The target is a bacterial thioesterase superfamily protein.

Target sequence: MKPTHHLDPTLRVKTRPNDANKSGDIFGGWLMSQIDIAGAIAAARRSKGPVVTRSVKELNFLQPLFIYDIASFYTEVIQVGNTSMTVKVEVYAERYKEGETEFDEIKVSDAILVYVAVSKPGEKRLIPKS

Starting minibinder sequence: GIVRTVKTDKVEIEVSESLRIEVRPRSDDASEFLEVVRLLAQVDIKFKDGNLIADVDEELLERILEAVQ

The two are predicted to dock like this:
């Protein structure tokens, strides 16, 4: 799956004032939490069941995400093991210029996370092939 | 300098005199690390070499330390 903008995002979130500092920049902690949520959704869908986050392999903050942007989270499962999945997450901001009806789309972050399929807490589950 | 270090089997948290924290994963179970991330949802963070760095106040620090114990 190559293009991140030709499919629906896994998660799309309208940023809110409580998620931003006084300068209007969205907190990195909030963004990282949303990245994990999006990755977990992709992994849960791929493995057809609950997952837990094993690790955050990479996380890059490339451009600021501003208050009132719409953040779209695009995911791709790039590797599947017996019980683990590696998920690439890319985050884009939809940002309107003043007085315009169209938005710019800016890549603000990317990450690589690893999830493990589980049947219940502490019990790994084999991932269906396919 | 560092004035407090808290280690669990899953994370290590170093606290400086200025209440800057550095959070390092210690295992391939990210649950405690991500709980710290959730508590930092209203704080600026840096992610460097797999470590999370943030400036916190005393109240937030105590919540973070309680959450990993």
């Amino acid at each position: 799956m190559k293009p991140t903008h030709h499919l629906d995002p896994t998660l799309r979130v309208k940023t809110r004032p409580n998620d931003a500092n006084k300068s209007g920049d969205i907190f990195g902690g909030w963004l990282m939490s949303q990245i994990d949520i999006a990755g977990a959704i992709a992994a849960a869908r791929r493995s057809k069941g609950p997952v837990v986050t094993r690790s955050v392999k990479e996380l890059n903050f490339l451009q600021p995400l501003f208050i009132y942007d719409i953040a779209s989270f695009y995911t791709e499962v790039i590797q599947v093991g017996n019980t683990s999945m590696t998920v690439k997450v890319e985050v884009y901001a939809e940002r309107y210029k003043e007085g315009e009806t169209e938005f710019d789309e800016i890549k603000v972050s990317d990450a690589i996370l690893v999830y493990v399929a589980v049947s219940k807490p502490g019990e790994k589950r084999l991932i269906p092939k396919s | 300098g560092i004035v407090r270090t808290v280690k669990t089997d899953k994370v290590e948290i170093e606290v400086s005199e200025s209440l800057r924290i550095e959070v390092r994963p210690r295992s391939d179970d990210a649950s405690e690390f991500l709980e710290v991330v959730r508590l930092l949802a209203q704080v600026d963070i840096k992610f460097k070499d797999g470590n999370l760095i943030a400036d916190v106040d005393e109240e937030l620090l105590e919540r973070i330390l309680e959450a990993v114990q």

Every structure and outcome here reflects how a prediction model sees the interface, and none comes from an experiment.

## Round 1

What happens when the binder changes D to E at position 28, a loop residue against target R54, and L to E at position 34, a helix residue against target D36 and T53?

The pair is predicted to impair binding, so the starting design remains the reference. The variant cannot be placed reliably. A carboxylate at 34 may repel target D36, though neither mutation is tested alone.

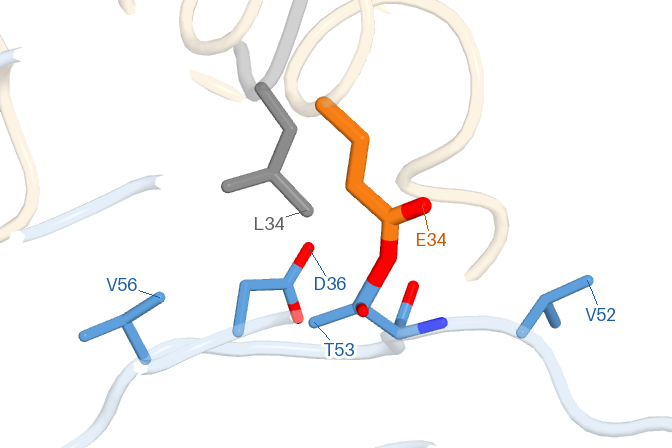
L to E at position 34 near target D36 and T53, with the old side chain gray, the new one orange and target residues blue. Dashes in these pictures mark polar contacts in a single prediction; the description keeps to bonds found in a majority of the models.

## Round 2

What about D to Q at position 29, in a binder loop that here only grazes target T53 and R54?

Computed binding goes down, and the docking becomes uncertain. So little contact does not explain the loss; aspartate may help shape the loop.

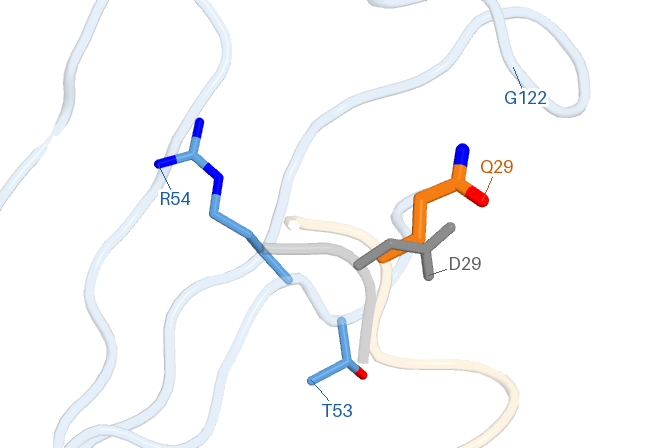
D to Q at position 29, near target T53 and R54.

## Round 3

Binder V37 rests on target M32 and S33, while Q42 lies against target F27 and hydrogen bonds to the N18 backbone. How do V to T at position 37 and Q to F at position 42 fare?

The variant is a poorer predicted binder, with no dependable placement. Threonine adds polarity beside a methionine and phenylalanine cannot make glutamine's hydrogen bond, so either could be responsible.

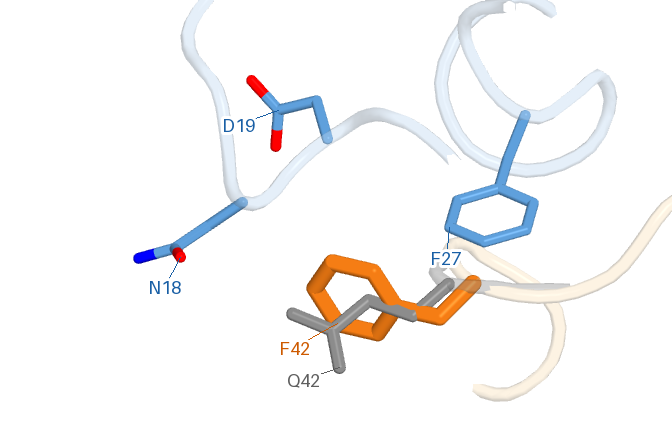
Q to F at position 42, near target N18 and F27.

## Round 4

What does I to D at position 45 do, where the binder's loop nestles against target G28, G29, M32 and F61?

It is predicted to weaken binding greatly, leaving no clear docking. This largely nonpolar patch probably offers a charge nothing in return for shedding its water.

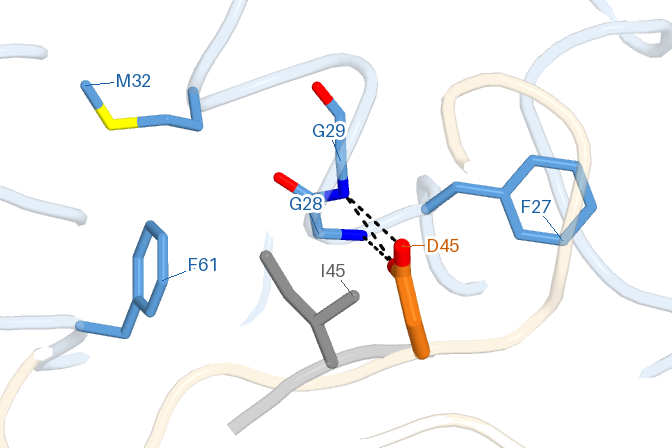
I to D at position 45, near target G28, G29, M32 and F61.

## Round 5

How does the binder respond to V to I at position 37, against target M32 and S33, plus F to I at position 47, a strand residue covering target M32, V56 and L59?

The predicted effect is negative, and the binder's position is unresolved. Both sites stay hydrophobic, which suggests that shape also matters around target M32.

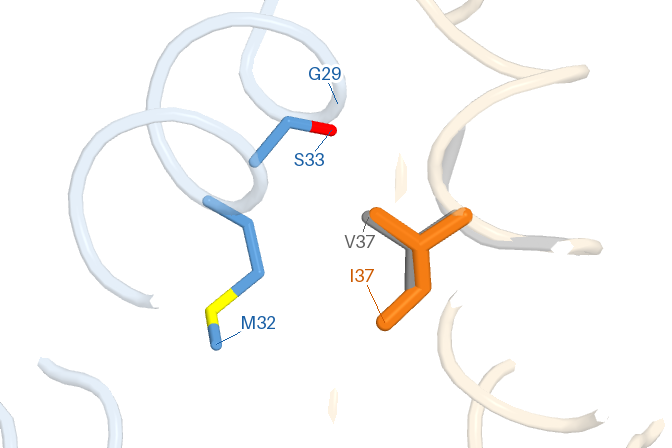
V to I at position 37, near target M32 and S33.

## Round 6

Binder R38, on the helix, forms a salt bridge with target D36, and loop residue V43 skims target F27, G28 and G29. What follows from R to Y at position 38 and V to E at position 43?

Computed binding goes up sharply, and this variant becomes the reference. Y38 lies against target S33 and hydrogen bonds to D36, while E43 makes a backbone-to-backbone hydrogen bond with target G29. Binder Q42 loses its bond to target N18. The ring may add surface contact while keeping a polar link, and the loop may sit better, but the credit cannot be divided.

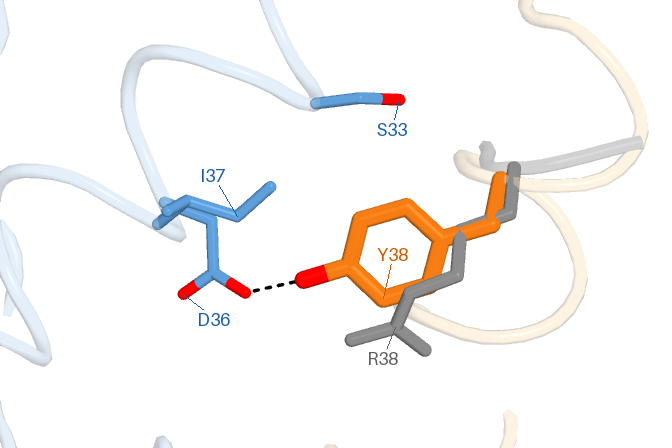
R to Y at position 38, near target S33 and D36.

## Round 7

What comes of Y to M at position 38, which meets target S33 and D36, with D to Q at position 44, now only brushing target N21, F27 and G28?

This is a much poorer predicted binder, lacking a reliable placement. Methionine has no hydroxyl to offer target D36, although the change at 44 may also contribute.

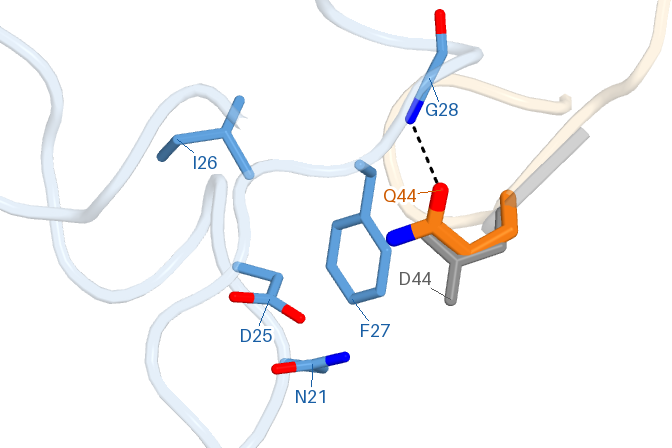
D to Q at position 44, near target N21, F27 and G28.

## Round 8

Binder F33 touches target M32, and F47 spans target M32, V56 and L59. What if the mutations are F to H at position 33 and F to Q at position 47?

They are predicted to impair binding severely, and no trustworthy complex emerges. More polar side chains probably suit this greasy surface poorly.

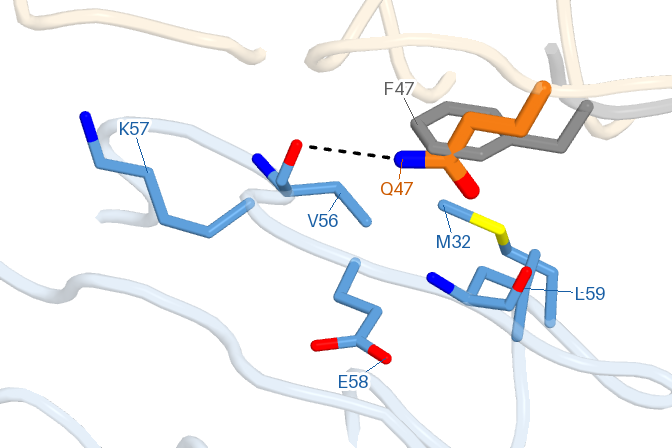
F to Q at position 47, near target M32, V56 and L59.

## Round 9

What is the effect of L to M at position 34, where the binder's helix meets target D36 and T53?

It is predicted to improve binding, and M34 joins the reference. The same two target residues are contacted, so the contacts do not explain the gain. A flexible, unbranched chain may simply fit more comfortably.

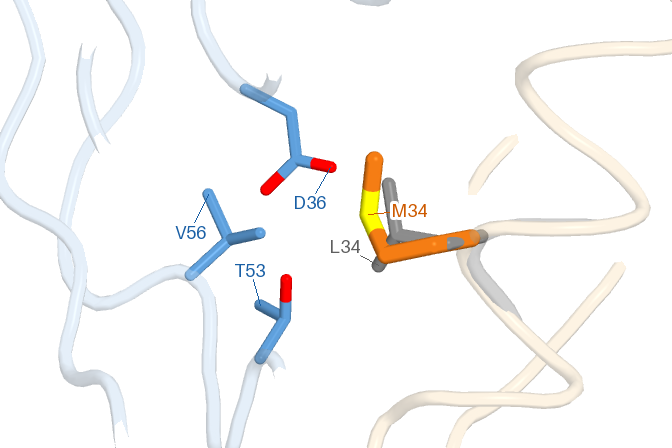
L to M at position 34, near target D36 and T53.

## Round 10

What about S to D at position 27, a binder loop site without steady target contact?

Predicted binding is essentially unchanged, and the reference keeps serine. Aspartate finds no lasting partner either, which probably explains the indifference.

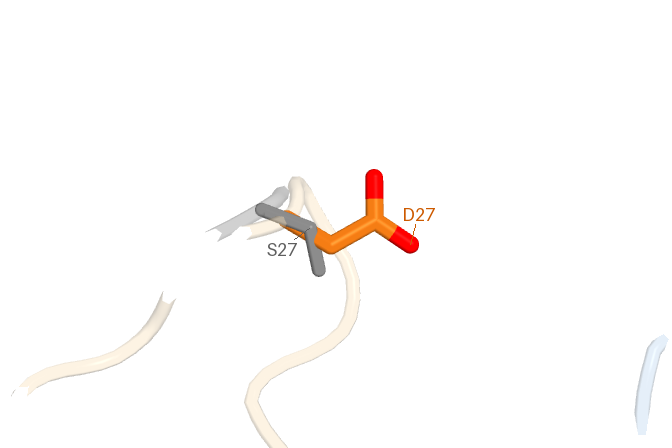
S to D at position 27, with no target residue close enough to draw.

## Round 11

Binder D29 grazes target T53 and R54, and helix residue L40 grazes target G29 and W30. How do D to E at position 29 and L to I at position 40 turn out?

The predicted effect is strongly negative. E29 keeps its faint contacts, and I40 brushes only target G29. Binder V37 trades its backbone hydrogen bond to target S33 for packing there. These small shifts hardly explain the loss, but the loop or helix may be strained.

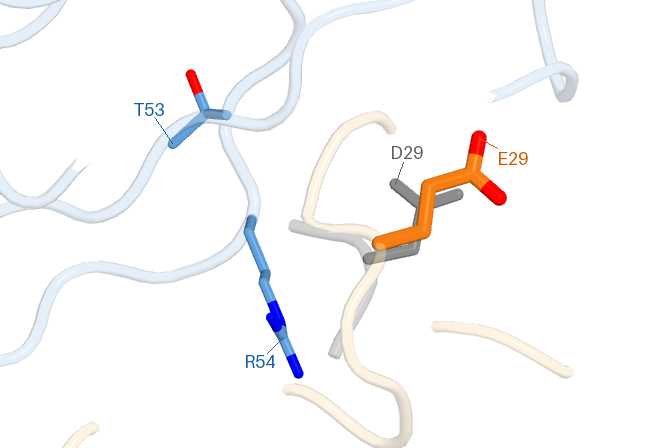
D to E at position 29, near target T53 and R54.

## Round 12

What happens with V to I at position 11 and E to I at position 22, both on binder strands without regular target contact?

Computed binding stays about level, and neither mutation is kept. Both isoleucines also lack steady contacts, so they presumably have little influence on the interface.

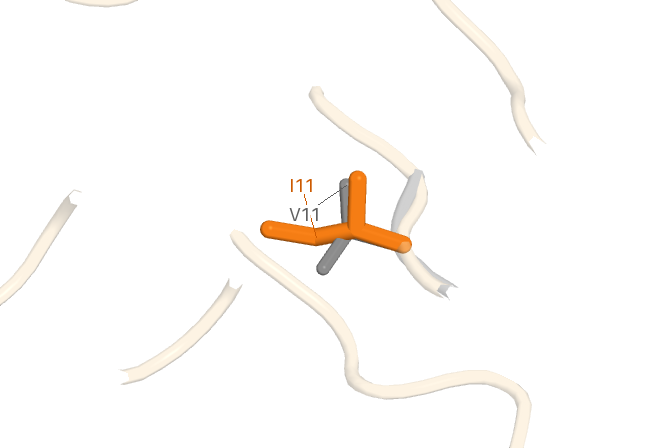
V to I at position 11, with no target residue close enough to draw.

## Round 13

How does Y to M at position 38, beside target S33 and D36, combine with I to L at position 45, against target G28, G29, M32 and F61?

The combination is predicted to weaken binding markedly, and its docking is uncertain. As in round 7, losing tyrosine may be costly, so leucine's own effect is unknown.

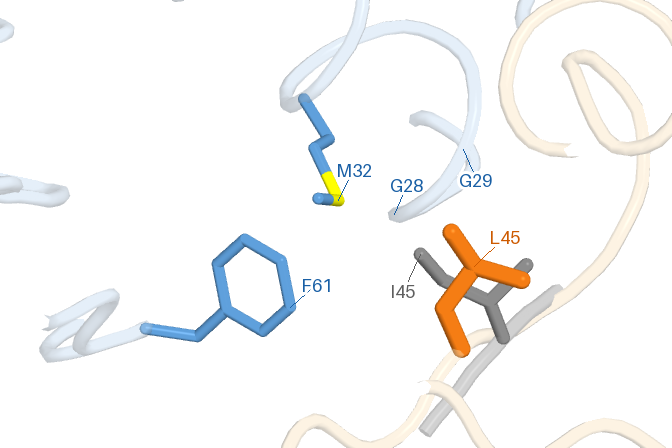
I to L at position 45, near target G28, G29, M32 and F61.

## Round 14

What results from F to Y at position 33, against target M32, and F to L at position 47, against target M32, V56 and L59?

Computed binding falls steeply. Y33 still touches target M32, but L47 retains only L59, and binder L52 now reaches target M32. Leucine seems too small to span the patch, though the added hydroxyl at 33 could also matter.

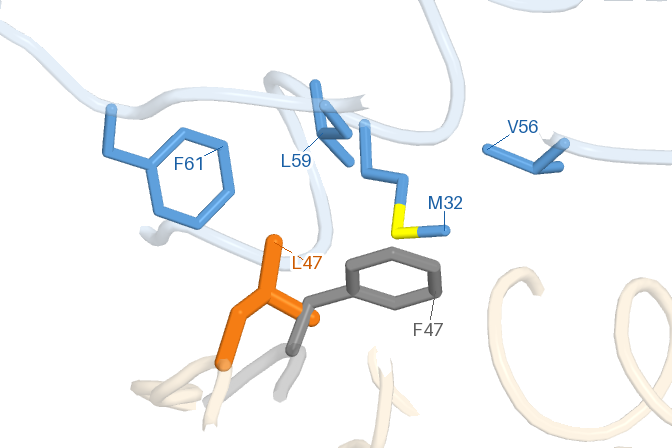
F to L at position 47, near target M32, V56 and L59.

## Round 15

Binder D29 lightly touches target T53 and R54, while D44 now hydrogen bonds to target N21 and leans on F27. What do D to L at position 29 and D to I at position 44 bring?

They give a far poorer predicted binder that cannot be placed with confidence. Isoleucine's side chain cannot bond to target N21, and replacing binder D29 may again disturb its loop.

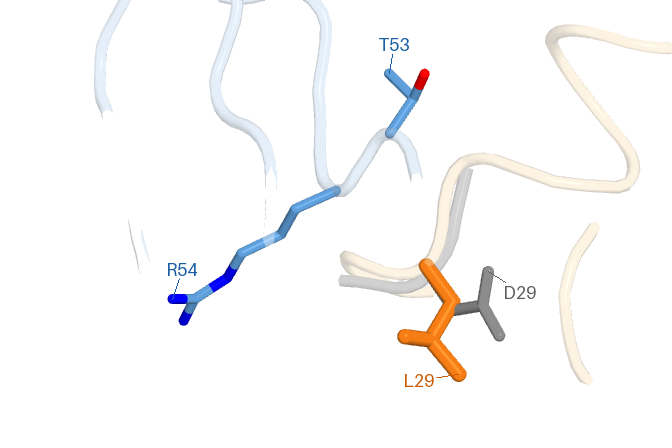
D to L at position 29, near target T53 and R54, with the variant laid onto the earlier design's pose.

## Round 16

Binder A30 sits against target T53 and R54 and bonds to both backbones, and A41 bonds to the target W30 backbone. What about A to L at position 30 and A to L at position 41?

The predicted effect is heavily negative. L30 reaches target S55 but loses the backbone bond to R54. L41 loses its bond and merely skims target F27, G29, W30 and S33, while binder D44 loses its bond to target N21. Added bulk probably holds the backbones apart.

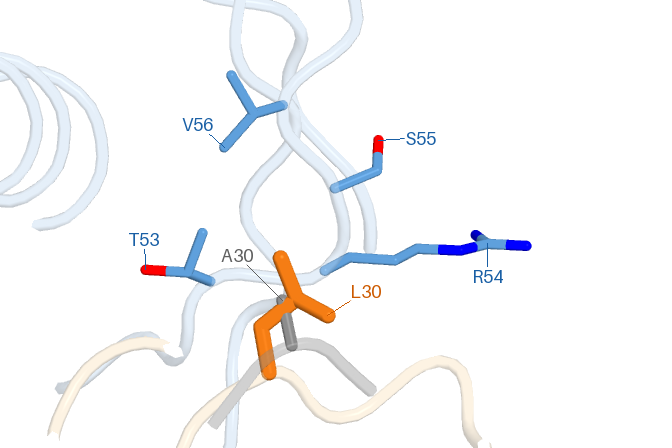
A to L at position 30, near target T53, R54 and S55.

## Round 17

What follows from Y to R at position 38, next to target S33 and D36, with I to N at position 45, against target G28, G29, M32 and F61?

Computed binding drops sharply, with no settled placement. Arginine reverses part of round 6, and asparagine puts a polar group on a nonpolar patch; both plausibly contribute.

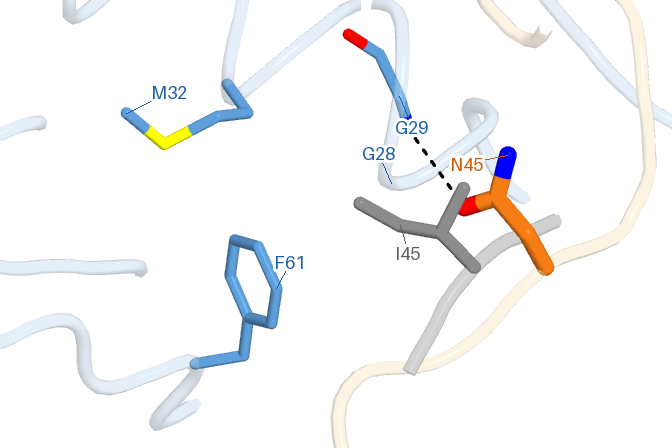
I to N at position 45, near target G28, G29, M32 and F61.

## Round 18

How do M to F at position 34, against target D36 and T53, and Q to H at position 42, against target F27, compare with the reference?

The pair is predicted to impair binding and is not kept. F34 adds contacts with target M32, V56 and L113, and H42 keeps F27 while bonding to the target N18 backbone. The extra contacts do not explain the decline, though the rigid ring at 34 may crowd the site.

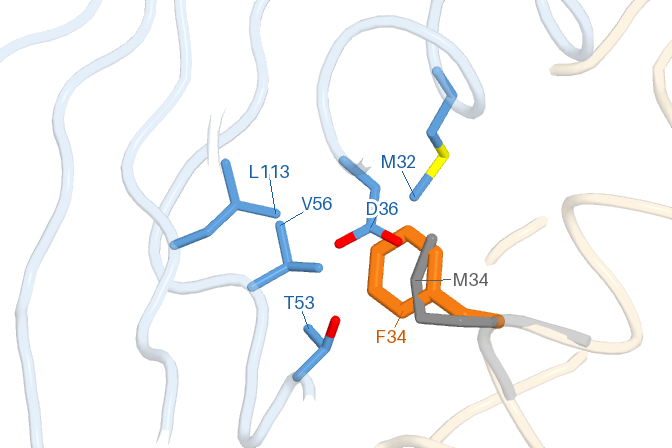
M to F at position 34, near target M32, D36, T53, V56 and L113.

## What does this target want from a binder?

The best design comes from round 9 and is a far better predicted binder than the start. It carries L to M at position 34, R to Y at position 38 and V to E at position 43.

Final sequence: GIVRTVKTDKVEIEVSESLRIEVRPRSDDASEFMEVVYLLAQEDIKFKDGNLIADVDEELLERILEAVQ

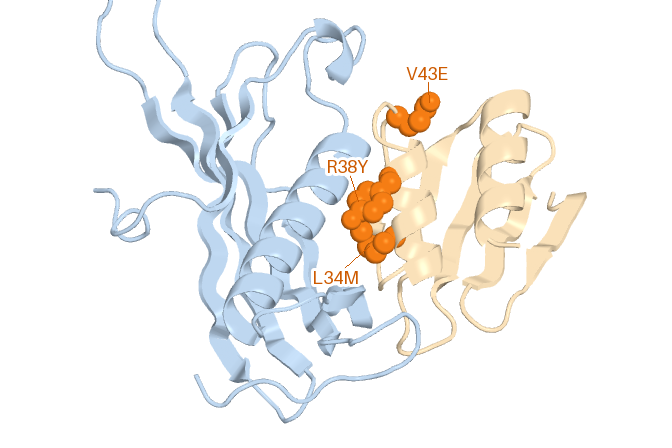
The final complex, with the target pale blue, the binder pale orange and side chains that differ from the start as orange spheres.

The predictions favor hydrophobic cover around target M32 from binder F33, V37, I45 and F47, with I45 also reaching target F61 and F47 reaching V56 and L59. Beside target D36, they favor flexible methionine at 34 and tyrosine at 38, the latter introduced together with E43.

They also favor close backbone approaches: small alanines at 30 and 41 bond to target T53, R54 and W30, and E43 bonds to target G29. Binder D28 forms a salt bridge with target R54, D44 bonds to target N21, and Q42 rests on target F27.

The predictions argue against polar side chains on the M32 patch, a smaller residue at 47, bulk at 30 and 41, and replacing binder D29. Much of this rests on paired mutations, with the clearest single-mutation evidence at positions 29, 34 and 45.